Scientist: The target is antibiotic biosynthesis monooxygenase from Thermodesulfobacteriota: MWIEAITVRTARLGQCVQLLEDMAAFREQGAIAGPLWFACYRNLEVENEICVHLAWKAEFQVMARTDCGLLIARRFARHGLVHHTLWKQTAYTCFK

The starting nanobody, numbered sequentially along its chain, is: EVQLVESGGGLVQAGGSLRLSCVASGITYDLFFVAWYRQPPGNERDWVATIAFRSATLADSVKGRFTVSRDNAKNTLYLQMNSLEPEDTATYYCWDFIEDIWGQGTLVTVSS

Colleague: All the structures and outcomes we discuss are computed rather than measured.

Scientist: Would the S55V variant bind the target less well than the starting design, our template?

Colleague: Yes, it is predicted to bind less well. S55 in CDR2 only grazes the target's A31, and the valine variant has no reliable pose. So faint a contact doesn't explain the loss.

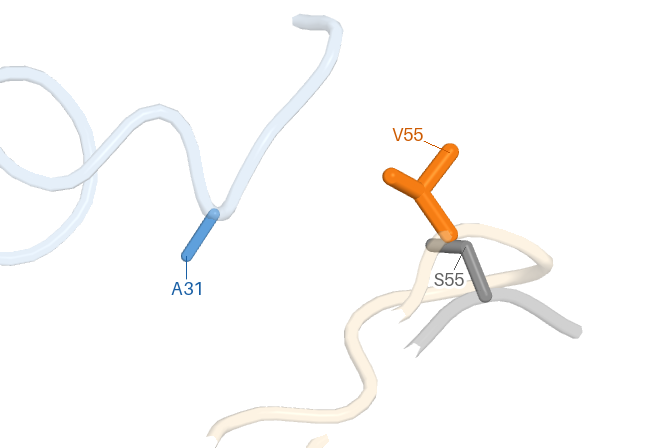
S55V beside target A31, with the old side chain gray, the new one orange and the target blue. The close-ups each come from a single predicted structure, whose polar contacts are dashed; the text goes by what most predictions agree on, which may be fewer bonds.

Scientist: Explain what W95Q/E99Q does to binding.

Colleague: It greatly impairs predicted binding. In CDR3, W95 rests against the target's F26, and the E99 backbone hydrogen-bonds to the target's R78. The variant can't be placed with confidence. Losing an aromatic ring or a negative charge near arginine could each matter.

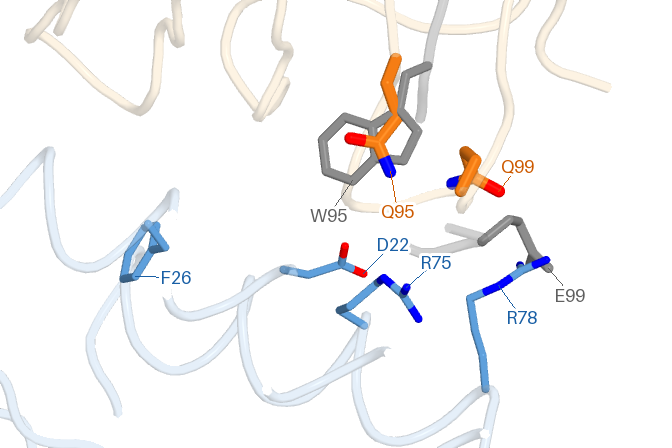
W95Q/E99Q with target D22, F26, R75 and R78.

Scientist: Could W95I/D100G give the binder a tighter hold?

Colleague: No, the modelled hold is looser, with no dependable pose. Isoleucine keeps position 95 hydrophobic but offers target F26 less surface. Glycine removes the side chain that forms a salt bridge with target R75, perhaps outweighing any relief of D100's repulsion with target D22.

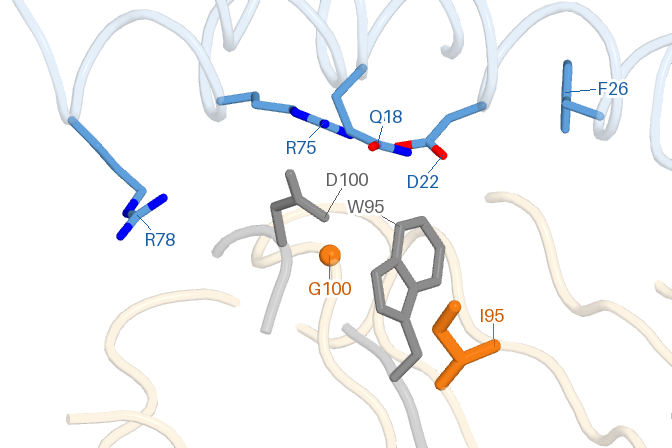
W95I/D100G with target residues including D22, F26 and R75.

Scientist: Where does Y29F/F33Y/F97K stand relative to the template?

Colleague: Far behind in predicted binding, and its placement is uncertain. F97 in CDR3 nestles among the target's L19, M23, F26, L71 and R75, a largely greasy site that probably suits lysine poorly. But CDR1 changes too: Y29 loses a hydroxyl near target R74, and F33 gains one beside target F26, I32 and L71.

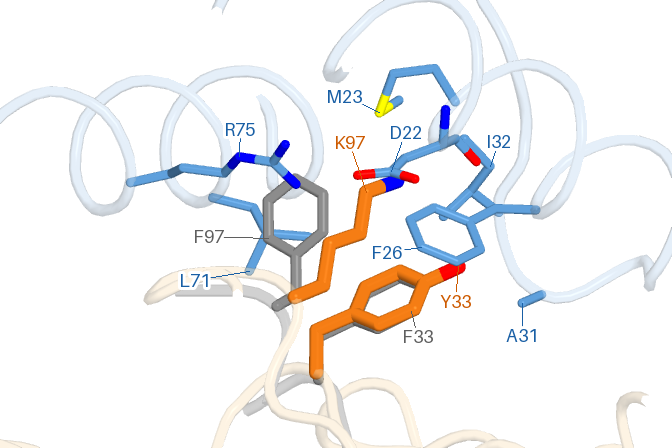
F33Y and F97K laid onto the template's pose, with target residues including M23, F26, I32 and L71.

Scientist: Would W95D be expected to raise or lower binding?

Colleague: Lower it sharply, most likely. No convincing complex emerges. Aspartate replaces the broad ring touching target F26 with a small charged group. That may spoil the hydrophobic contact, the support for the binder's own CDR3, or both.

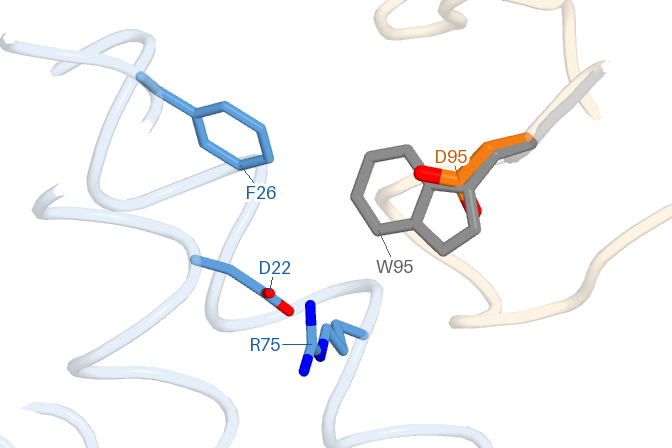
W95D laid onto the template's pose, with target D22, F26 and R75.

Scientist: Would Y29R/T57K/F97V bind less well than the template?

Colleague: Yes, far less well in the prediction, which settles on no pose. Valine probably can't fill the space F97 occupies. Y29 and T57 only skim the target, at R74 and Q29 to A31 respectively, but their new positive charges could also contribute.

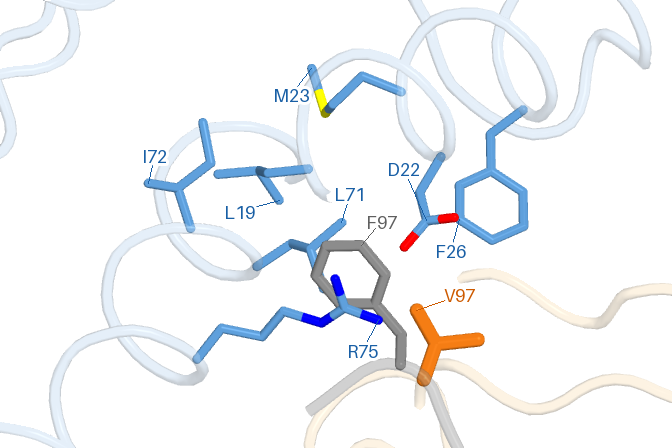
F97V with target residues including L19, M23, F26 and L71.

Scientist: Explain what F53E/T57H does to binding.

Colleague: It impairs computed binding and leaves the pose in doubt. F53 in CDR2 lies against the target's D67 and L71, so glutamate plausibly gives up packing while bringing like charges together. The histidine's share can't be separated out.

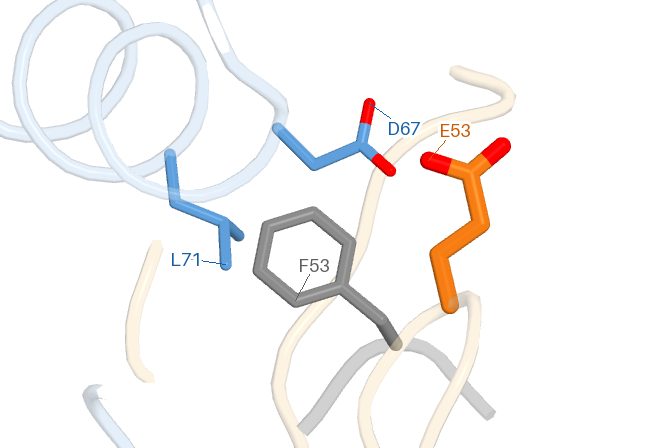
F53E with target D67 and L71.

Scientist: Could F33L/F97L/I98L tighten the hold?

Colleague: No, a much looser hold is predicted, without a trustworthy pose. All three original residues touch target L71, and both phenylalanines also meet target F26. Every replacement is hydrophobic, which suggests that this surface needs a particular size and shape as well.

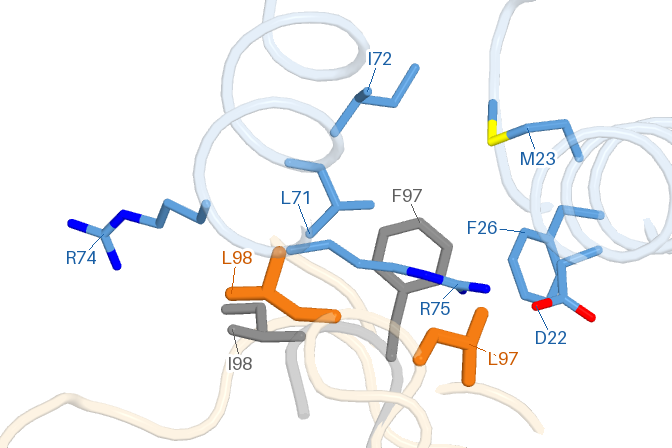
F97L and I98L laid onto the template's pose, with target residues including F26, L71 and R74.

Scientist: Where does R54G/S55R/F97W stand against the template?

Colleague: Ahead in predicted binding, so it becomes the template. W97 keeps contact with target M23, F26 and R75, trades L19 and L71 for D22 and I72, and hydrogen-bonds to D22 and, through its own backbone, R75. Tryptophan's large ring and NH donor seem suited to a greasy site with an acidic edge.

R55 hydrogen-bonds to the backbone of target G30 and leans on A33, while position 54 has no stable contact before or after. Elsewhere, E99 gains a salt bridge to target R74, and F53 shifts from target D67 to I32 and C68. W47 loses its hydrogen bond to target Q29, and W95 leaves target F26. No single substitution can claim the gain.

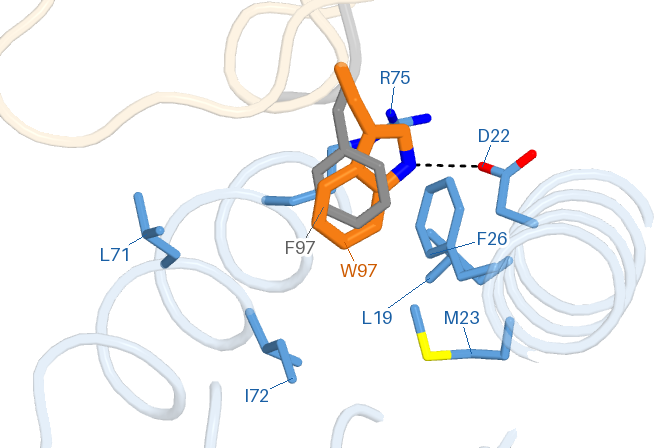
F97W with target residues including D22, M23, F26, I72 and R75.

Scientist: Would F32K/T57Y/I98F be expected to raise or lower binding?

Colleague: Lower it greatly, most likely, with no clear placement. In the template, I98 sits against target L71 and R74, F32 brushes that same leucine, and T57 touches target Q29. The new rings might crowd the interface, and lysine might be unwelcome beside leucine.

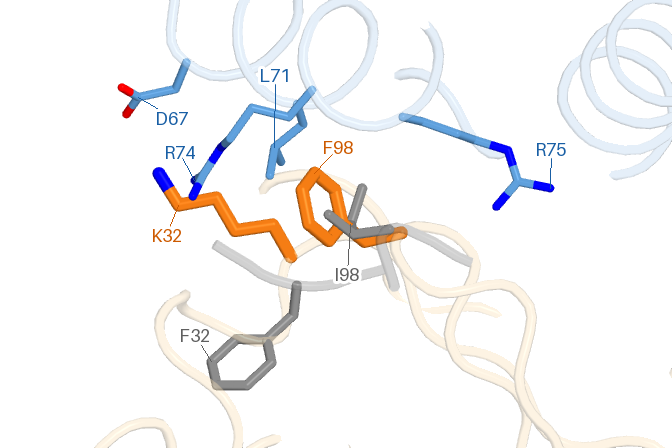
F32K and I98F with target D67, L71, R74 and R75.

Scientist: Would A52I bind less well than the template?

Colleague: No, it is predicted to bind about as well, and the template stays. Alanine in CDR2 scarcely reaches target A31, whereas isoleucine packs against both A31 and F26. W95 regains target F26 as F33 loses it, and F53 exchanges target I32 for D67, so the changes may cancel.

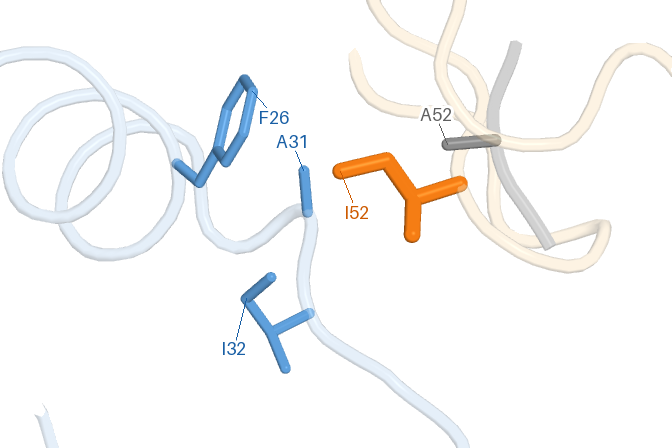
A52I with target F26, A31 and I32.

Scientist: Explain what F53L/I98V/E99P does to binding.

Colleague: It severely impairs modelled binding, and no pose is reliable. E99 forms salt bridges with target R74 and R78, plus a backbone hydrogen bond to R78. Proline has neither a charge nor a backbone NH, making it a plausible culprit. However, the side chains at 53 and 98, both touching target L71, shrink at the same time.

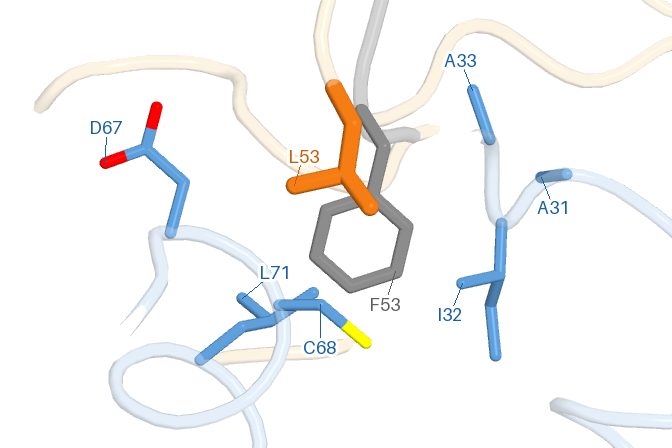
F53L with target residues including I32, C68 and L71.

Scientist: Could F33I give a tighter hold?

Colleague: No, the predicted hold stays similar, so it isn't kept. F33 touches target F26 and A31, and isoleucine retains only F26. An aromatic ring appears dispensable at 33 in this template.

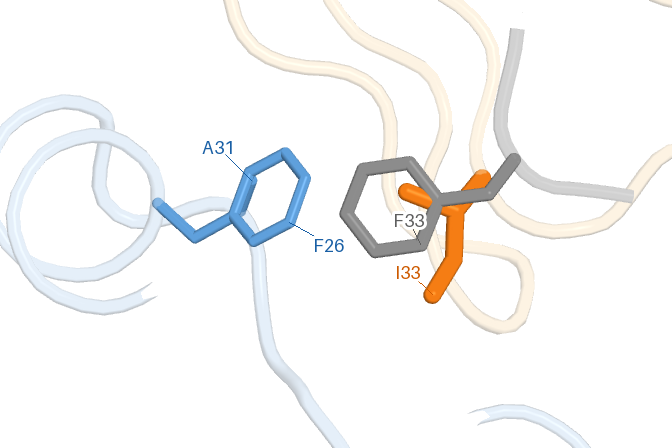
F33I with target F26 and A31.

Scientist: Where does A52I/I98V stand relative to the template?

Colleague: Ahead in computed binding, and both substitutions carry forward. I52 turns a glancing touch on target A31 into packing, V98 keeps isoleucine's contacts with target L71 and R74, and F53 moves from target I32 to D67. Since A52I alone is level, valine seems to help, by itself or in combination, though the contacts don't show why.

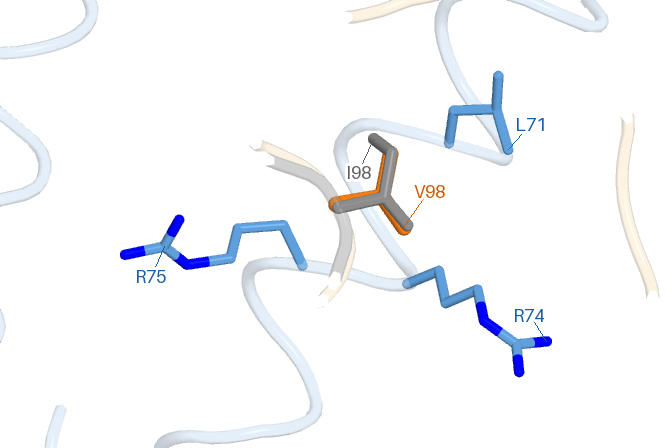
I98V with target L71, R74 and R75.

Scientist: Would T28S/T50Y be expected to raise or lower binding?

Colleague: Lower it, most likely. T50 in CDR2 hydrogen-bonds to target Q29 and touches A31, while tyrosine makes no lasting contact. W47 and I52 also lose their packing against those target residues. F53 swings from target D67 to P35 and F38, and F32 picks up target C68. Position 28 grazes target R74 either way, so the bulky tyrosine is the likelier cause.

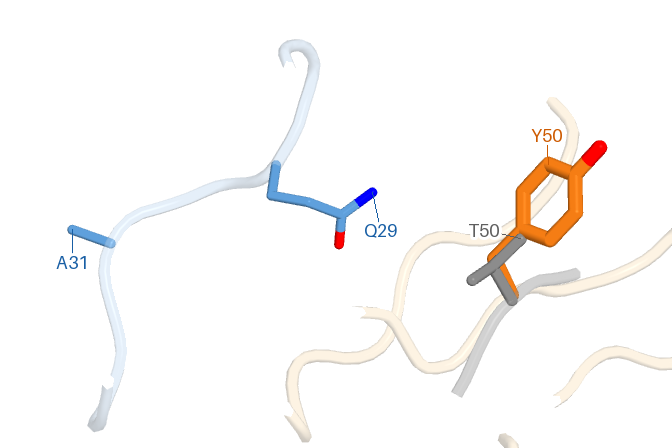
T50Y with target Q29 and A31.

Scientist: Would Y29S bind less well than the template?

Colleague: No, it is predicted to bind far better, and it becomes the template. Y29 in CDR1 lies against target L71 and R74, while serine has no persistent contact. Yet the neighbouring D30 gains a salt bridge to target R74, and R55 adds a hydrogen bond to the backbone of target A31, although F53 loses target C68. Removing the ring may free the target's arginine to pair with D30.

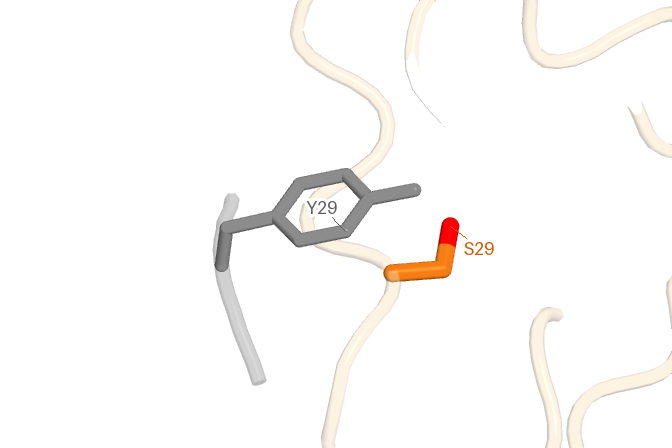
Y29S with the old binder laid onto the new pose and no target residue close enough to be drawn.

Scientist: Which design is best overall?

Colleague: The one carrying Y29S/A52I/R54G/S55R/F97W/I98V, which has a confidently modelled interface and is predicted to bind far better than the start: EVQLVESGGGLVQAGGSLRLSCVASGITSDLFFVAWYRQPPGNERDWVATIIFGRATLADSVKGRFTVSRDNAKNTLYLQMNSLEPEDTATYYCWDWVEDIWGQGTLVTVSS

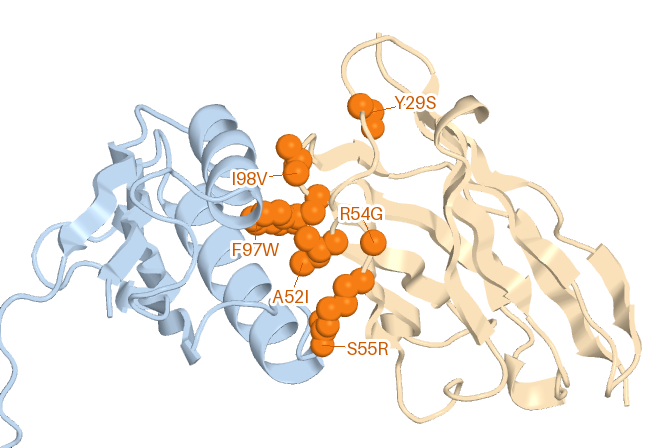
The whole final complex, with the target pale blue, the binder pale orange and side chains that differ from the start as orange spheres.

Scientist: What does this target want from a binder?

Colleague: The predictions favor a hydrophobic centre with polar partners around it. At binder position 97, they favor a large aromatic against target M23, F26 and I72, with tryptophan also bonding to D22. Binder F32, F33, F53 and a compact V98 cover target L71, and isoleucine is tolerated at 33. Acidic side chains at 30, 99 and 100 pair with the target's R74, R75 and R78, apparently helped by a small residue at 29. Binder W47, T50, I52 and R55 hold the target's Q29 to A33 stretch through packing and hydrogen bonds.

The predictions also favor keeping W95, even without a steady target contact in the final design, and disfavor valine at 55. With less certainty, because these substitutions come in groups, they argue against charge or smaller side chains at 53 and 97, bulky rings at 50 and 98, and removing the acids at 99 and 100.